Substitutions in a nanobody modelled against a DUF192 domain-containing protein

The target is a DUF192 domain-containing protein from Actinomycetes, possibly represented here by a single domain.

Target sequence: MPTWPEGPAVLRTEHGDRLELRIATAFRTRSRGLLGLDAPPPGALLLTPASGIHTFGMRFPLDVAYLSRDLRVLAVHTVAPNRLGRPRLRARHVLEAGAGTFAPLGLVRGVRVAVEL

Starting nanobody sequence, numbered sequentially along the chain: QVQLQESGGGLVQAGGSLRLSCAASGHTISTYIVGWFRQAPGKEREFVGAIFWGGGSTSYADSVKDRFTISRDNAKNTVYLEMNNLKPEDTAVYYCAASKVSGYSFNFNPPSSYWGQGTQVTVSS

Predicted structure:
Amino acid sequence: MPTWPEGPAVLRTEHGDRLELRIATAFRTRSRGLLGLDAPPPGALLLTPASGIHTFGMRFPLDVAYLSRDLRVLAVHTVAPNRLGRPRLRARHVLEAGAGTFAPLGLVRGVRVAVEL
Amino acid sequence: QVQLQESGGGLVQAGGSLRLSCAASGHTISTYIVGWFRQAPGKEREFVGAIFWGGGSTSYADSVKDRFTISRDNAKNTVYLEMNNLKPEDTAVYYCAASKVSGYSFNFNPPSSYWGQGTQVTVSS
């Protein structure tokens, strides 16, 4: 399974699109994620390791992509606030962004992404 | 450390009901997300449903929605799976798992989670 340092990176799609990325690997950093924000930050957050998310207490909807060990999209959808997302055991990473971010990037099931430091 | 023990499995006729229990010991799971999963012969283990600690909110697989209900009894450190209108397709070994929550994320994959040994449910036609 790929591992990355904490902090800033770039998400690259199969189509060559790029998105600002932050990588959260430690329990504390994953805990902070989008906690307490009034609006989604630009770019995306990669939570690893993770197999699920919830949105209780969140003030905005999220686009959520469940990624396989090798960064293939297993599932992608928008999650409203105050929901328990459906976990996926095959997911090893979870990618989050503000709602509406992933569709223009062509992030659909089966697509692979890359993390560039 | 948390140990999980499923119970309540058995043989039941199609259309019947069964309640599984996931009893935890070693530590309270009142602040964990607890999930139920199942594995039929020759298939991958699949998600059935999960319950969030706060507010009792749940999430279910489409195939079991409106037939299965997850609840918890924190005084007994136990989570339940109530299965109604059972179908032969529900035949599987059922597992419970518990994961700590890290802000908005959690991980049911070991070593980040605890798993029970499973209990067999068999639904006859």

All structures and outcomes described here are computed predictions, and none comes from an experiment.

Round 1 introduces F106Y/N107K into CDR3 of the binder, and modelling suggests a large loss of affinity. In the parent sequence, F106 forms backbone hydrogen bonds with target S51 and G52 and packs against target G52, I53, L84 and P87. The neighbouring N107 rests on target P49 and A50. The variant cannot be placed on the target with confidence, so its contacts are unknown. The added hydroxyl may crowd a largely nonpolar site, or the long, positive lysine may fit poorly, but the two effects cannot be separated.

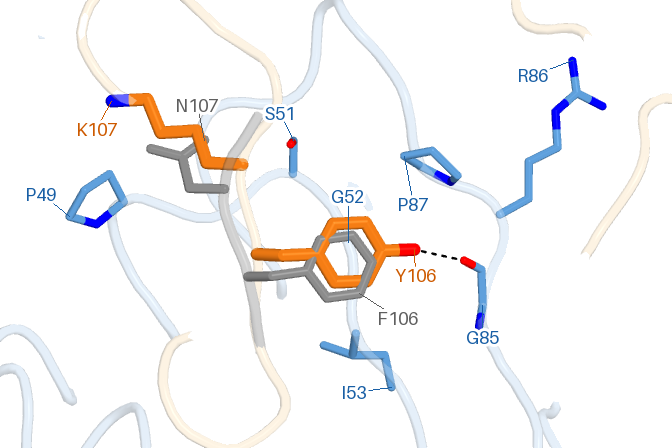
F106Y/N107K is shown near target P49, S51, G52, I53 and P87, with old side chains in gray, new ones in orange and target residues in blue. These views use one predicted model apiece and draw its polar contacts as dashes; a bond that most other predictions lack is treated as absent in the text.

In round 2, F106N/N109S renders the binder much less sticky toward the target in the prediction. The phenyl ring at binder position 106 gives way to a small polar amide. Binder N109, which hydrogen bonds to the backbone of target L89 and A91 in the CDR3 of the parent sequence, becomes a shorter serine. No reliable complex emerges. Lost hydrophobic packing and a reduced reach toward the target backbone are both plausible causes.

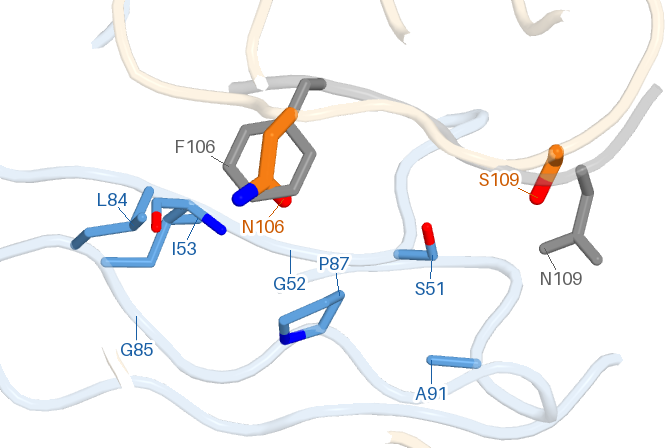
F106N/N109S is shown with target S51, G52, I53, L84, P87 and A91.

Round 3 concerns A50F in CDR2 of the binder, which is predicted to hurt binding severely. The original alanine only grazes target L84, whereas the phenylalanine packs against target L84 and P87. The added contact does not account for the outcome. Binder F47, F106 and F108 already lie against target P87, so one inference is that another ring overfills an occupied part of the interface.

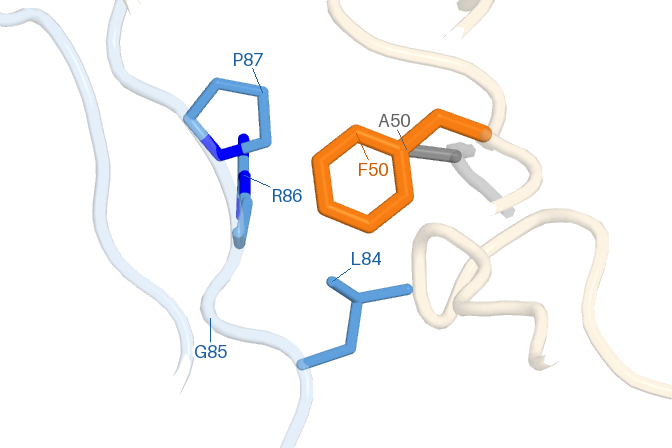
A50F is shown beside target L84, G85, R86 and P87.

After F52Y in round 4, the binder is expected to bind about as before. F52, in CDR2, packs against target H54, F56 and L84. Tyrosine preserves this packing and adds a hydrogen bond to target H54. The hydroxyl is accommodated without evident benefit, perhaps because the new bond only repays the cost of displacing water. The change is not carried forward.

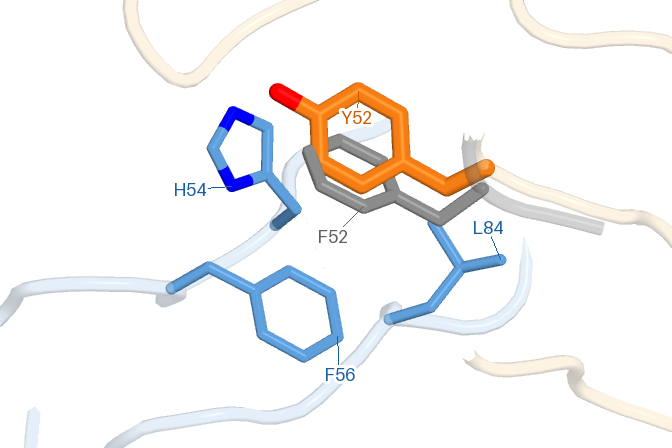
F52Y is shown with target H54, F56 and L84.

In round 5, the binder with G103T/N107Y falls far short of the parent sequence in predicted binding. Threonine keeps the backbone hydrogen bond that G103, in CDR3, makes to target H54. Tyrosine at 107 retains the contacts with target P49 and A50 and extends to target S51 and R92.

Nearby, binder S102 loses its hydrogen bond to the backbone of target S31. Binder Y104 trades target L34 and T55 for G33 and L47, and binder F106 gains packing on target S51. This pattern suggests that the loop settles differently, although either the branched threonine or the bulky tyrosine could be responsible.

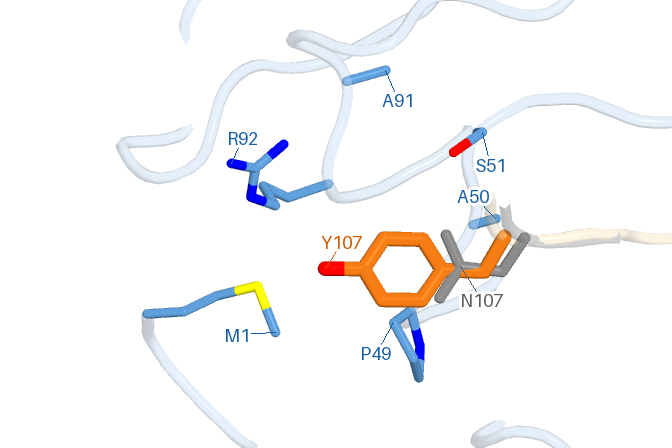
N107Y is shown with target P49, A50, S51, A91 and R92.

In the presence of F52Q/Y104V, tested in round 6, modelled binding appears greatly diminished. Glutamine at binder position 52 keeps contact with target F56 but gives up H54 and L84, while binder W53 comes to lie against target H54. In CDR3, Y104 originally packs against target L34, L35, H54, T55 and M58. Valine packs against target R32 and L35 instead, keeps the backbone hydrogen bond with target H54 and adds one with target S31.

Binder S102 also loses its hydrogen bonds to the backbone of target F27 and S31, and binder N107 leaves target P49. The particular replacements may disturb how CDR3 sits, but this pair does not establish that either aromatic ring is required.

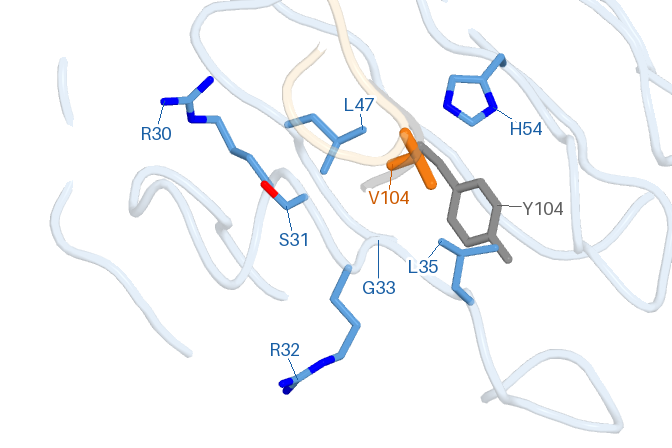
Y104V is shown with target S31, R32, L35, L47 and H54.

For round 7, modelling suggests that F108Y costs the binder much of its affinity. Both residues at this CDR3 position pack on target P87 and make a backbone hydrogen bond to target S51, so the local contacts do not explain the loss. Elsewhere, binder Y104 leaves target T55, packs on I53 and hydrogen bonds to E96. Binder N107 gains a hydrogen bond to target S51, and binder S102 loses its bond to the backbone of target S31. The extra hydroxyl may be awkward to bury and may displace the loop.

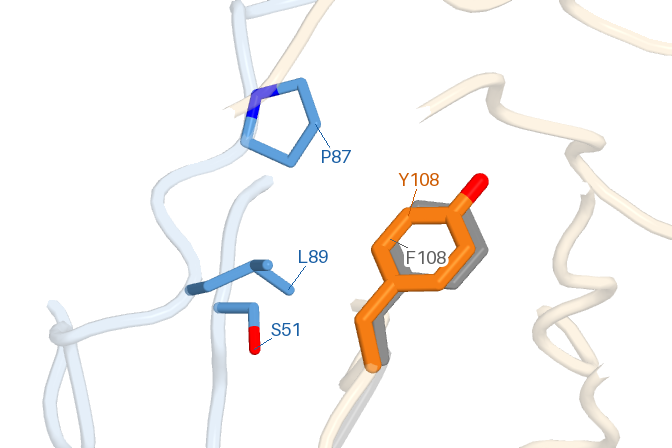
F108Y is shown with target S51, P87 and L89.

In round 8, F106L/N109G leaves the binder far less sticky in the model. No dependable binding arrangement is obtained. Leucine is hydrophobic but lacks the flat face that F106 presents to target G52, I53, L84 and P87. Glycine removes the side chain with which N109 can reach the target backbone, and it also makes the loop more flexible. Either change could underlie the result.

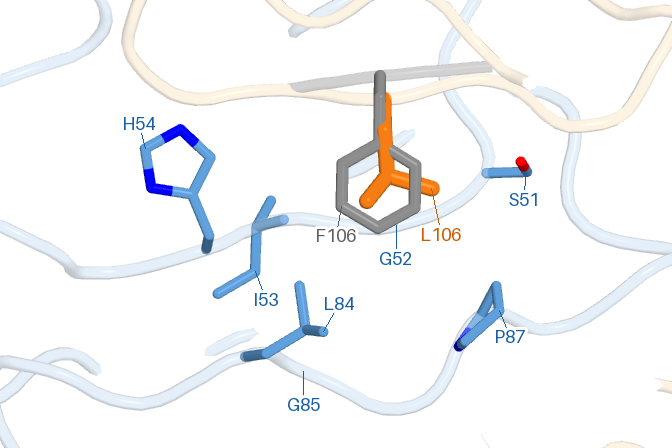
F106L is shown with target S51, G52, I53, L84 and P87.

Round 9 examines F108L/N109F, which is predicted to harm binding substantially. The pair removes the ring that lies on target P87 and replaces the amide that bonds to target L89 and A91 with a large nonpolar group. The model finds no convincing placement for this variant. Aromatic rings often stack well on proline, and a phenyl group cannot stand in for an amide as a hydrogen bond partner, so both changes are possible liabilities.

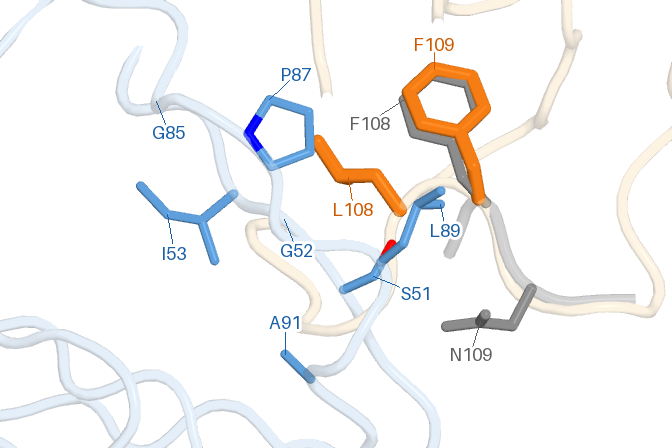
F108L/N109F is overlaid on the pose of the earlier design, near target S51, P87, L89 and A91.

After F106G/N109S in round 10, the binder is predicted to bind much more loosely. Its position on the target is again uncertain. Glycine could in principle keep the backbone hydrogen bonds to target S51 and G52, but it offers no side chain to fill the space beside target I53, L84 and P87. Because N109S accompanies it, as in round 2, the loss cannot be assigned to position 106 alone.

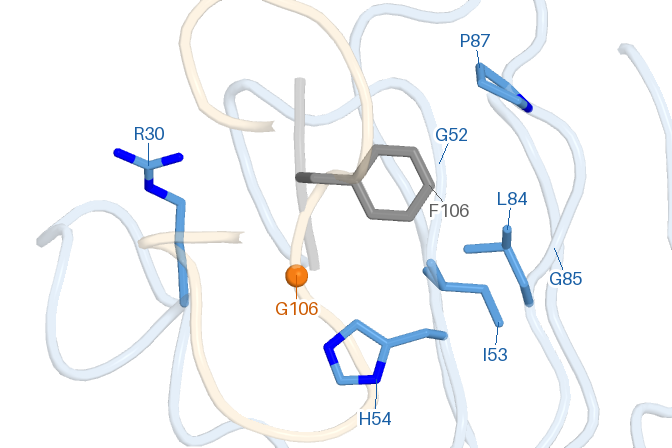
F106G is shown with target G52, I53, L84, G85 and P87.

In round 11, the binder with N107D outbinds the parent sequence in the prediction. Aspartate is nearly the same size as asparagine and keeps the packing on target P49 and A50, while adding a hydrogen bond to target S51. A compact carboxylate is a good acceptor and may secure this part of CDR3 without demanding more room. A bond from this position to target S51 also appears in round 7, however, so it is no guarantee of improvement. N107D is carried forward into the new parent sequence.

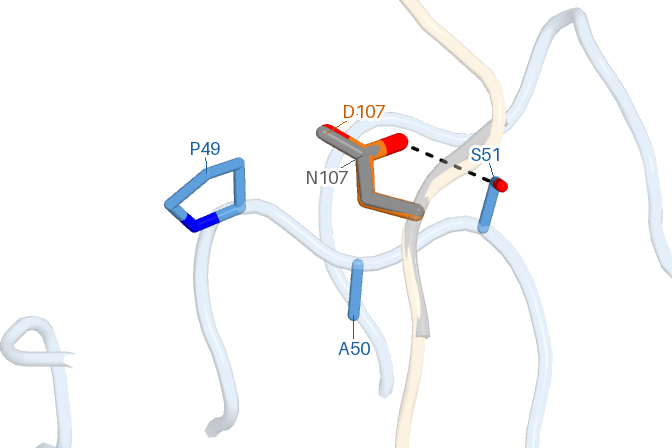
N107D is shown with target P49, A50 and S51.

In the presence of S102V, in round 12, predicted binding appears essentially unaffected. Binder S102 hydrogen bonds to target S31 and to the backbone of target F27 and S31, and it packs on target F27 and R30. Valine loses these bonds but packs against all of the same residues. Nonpolar contact may offset the polar loss, which suggests that these hydrogen bonds are dispensable. Serine is retained.

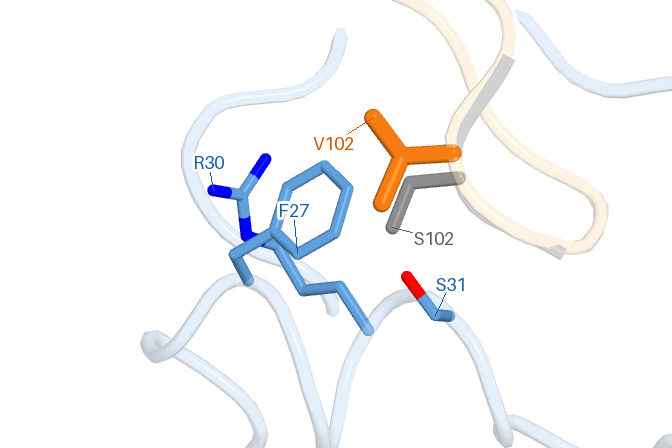
S102V is shown with target F27, R30 and S31.

With V101L in round 13, modelling suggests that the binder loses affinity. Valine and leucine at this CDR3 position both make only marginal contact with target F27 and H54, so the interface offers no clear explanation. The β-branched valine may better support the shape of the loop. The parent sequence is kept.

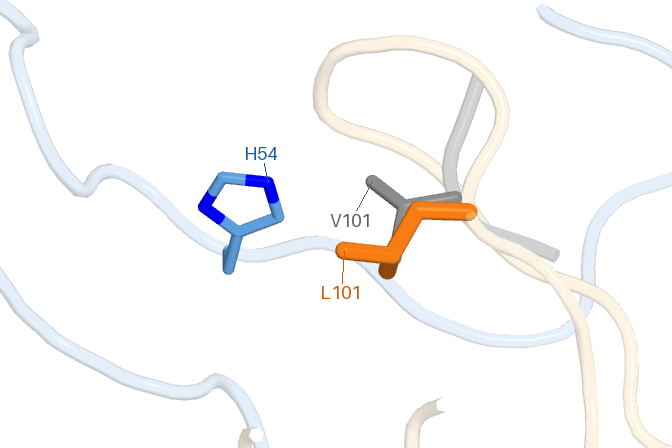
V101L is shown near target H54.

In round 14, F52R/Y104S renders the binder stickier toward the target in the prediction. Arginine at binder position 52 packs on target F56 and relinquishes H54 and L84, while binder W53 now packs on both target H54 and F56. Serine at 104 gives up most of the tyrosine's packing but still touches target L35. It keeps the backbone hydrogen bond with target H54 and gains a hydrogen bond to target E96.

Round 6 removes the same rings with the opposite result, so the identity of the replacements probably matters, although the parent sequence there also lacks N107D. A small hydroxyl can pair with a glutamate where valine cannot, and arginine can lie favorably against an aromatic ring. Neither change is tested alone, and both are carried forward.

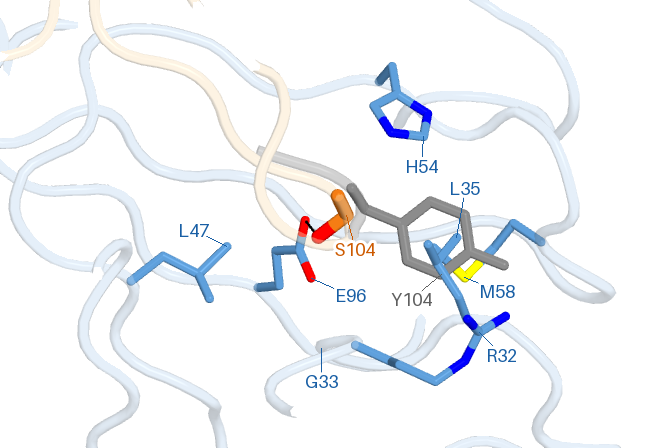
Y104S is shown with target L35, L47, H54, M58 and E96.

Round 15 concerns F106E, which is predicted to hurt binding severely. The variant yields no trustworthy complex. Glutamate would put a charge where the phenyl ring meets target G52, I53, L84 and P87, a nonpolar group of residues with little to compensate it. As the only isolated change at this position, it gives the most direct evidence for the importance of F106, which is retained.

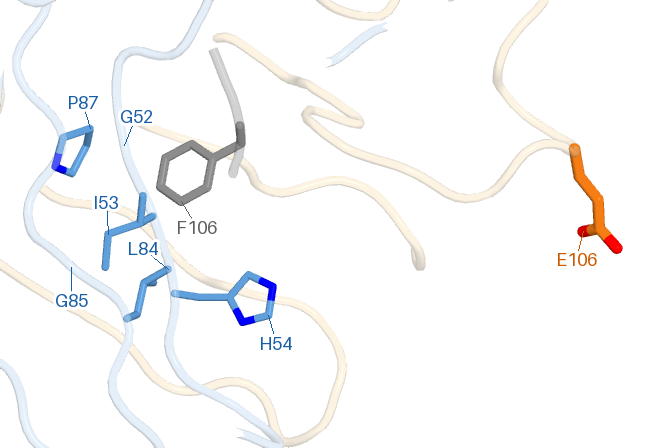
F106E is overlaid on the pose of the earlier design, near target G52, I53, L84 and P87.

The best design overall is that of round 14, which carries F52R/Y104S/N107D. It is predicted to bind far better than the starting nanobody, and its interface is modelled with confidence.

Final sequence: QVQLQESGGGLVQAGGSLRLSCAASGHTISTYIVGWFRQAPGKEREFVGAIRWGGGSTSYADSVKDRFTISRDNAKNTVYLEMNNLKPEDTAVYYCAASKVSGSSFDFNPPSSYWGQGTQVTVSS

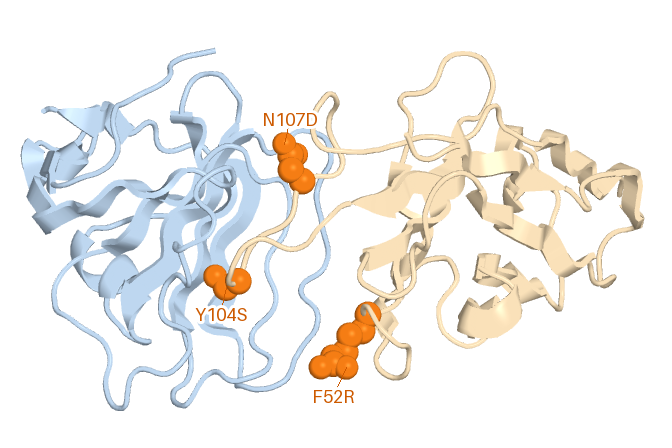
The whole final complex is shown with the target in pale blue, the binder in pale orange and the side chains of F52R/Y104S/N107D as orange spheres.

For this target, the predictions favor a CDR3 whose backbone hydrogen bonds to target S51, G52 and H54, through binder positions 103, 104, 106 and 108. They favor phenylalanine at 106, against target I53, L84 and P87, and at 108, on target P87. Position 107 is best served by a compact aspartate that reaches target S51. Asparagine at 109 bonds to the backbone of target L89 and A91 and is worth keeping, although it is only ever changed alongside another residue.

Serine at binder 104, near target E96, is favored together with arginine at 52, which joins binder W53 on target F56. The framework completes the modelled interface: binder F37, R45 and W115 surround target L89, binder F47 lies on target R86 and P87, and binder E44 forms a salt bridge with target R90.

Binder position 102 accepts serine or valine. The predictions disfavor a charge at 106, an added hydroxyl at 108, a bulky ring at 50 and leucine at 101. Additional contacts alone are a poor guide here, since several variants gain them while losing predicted affinity.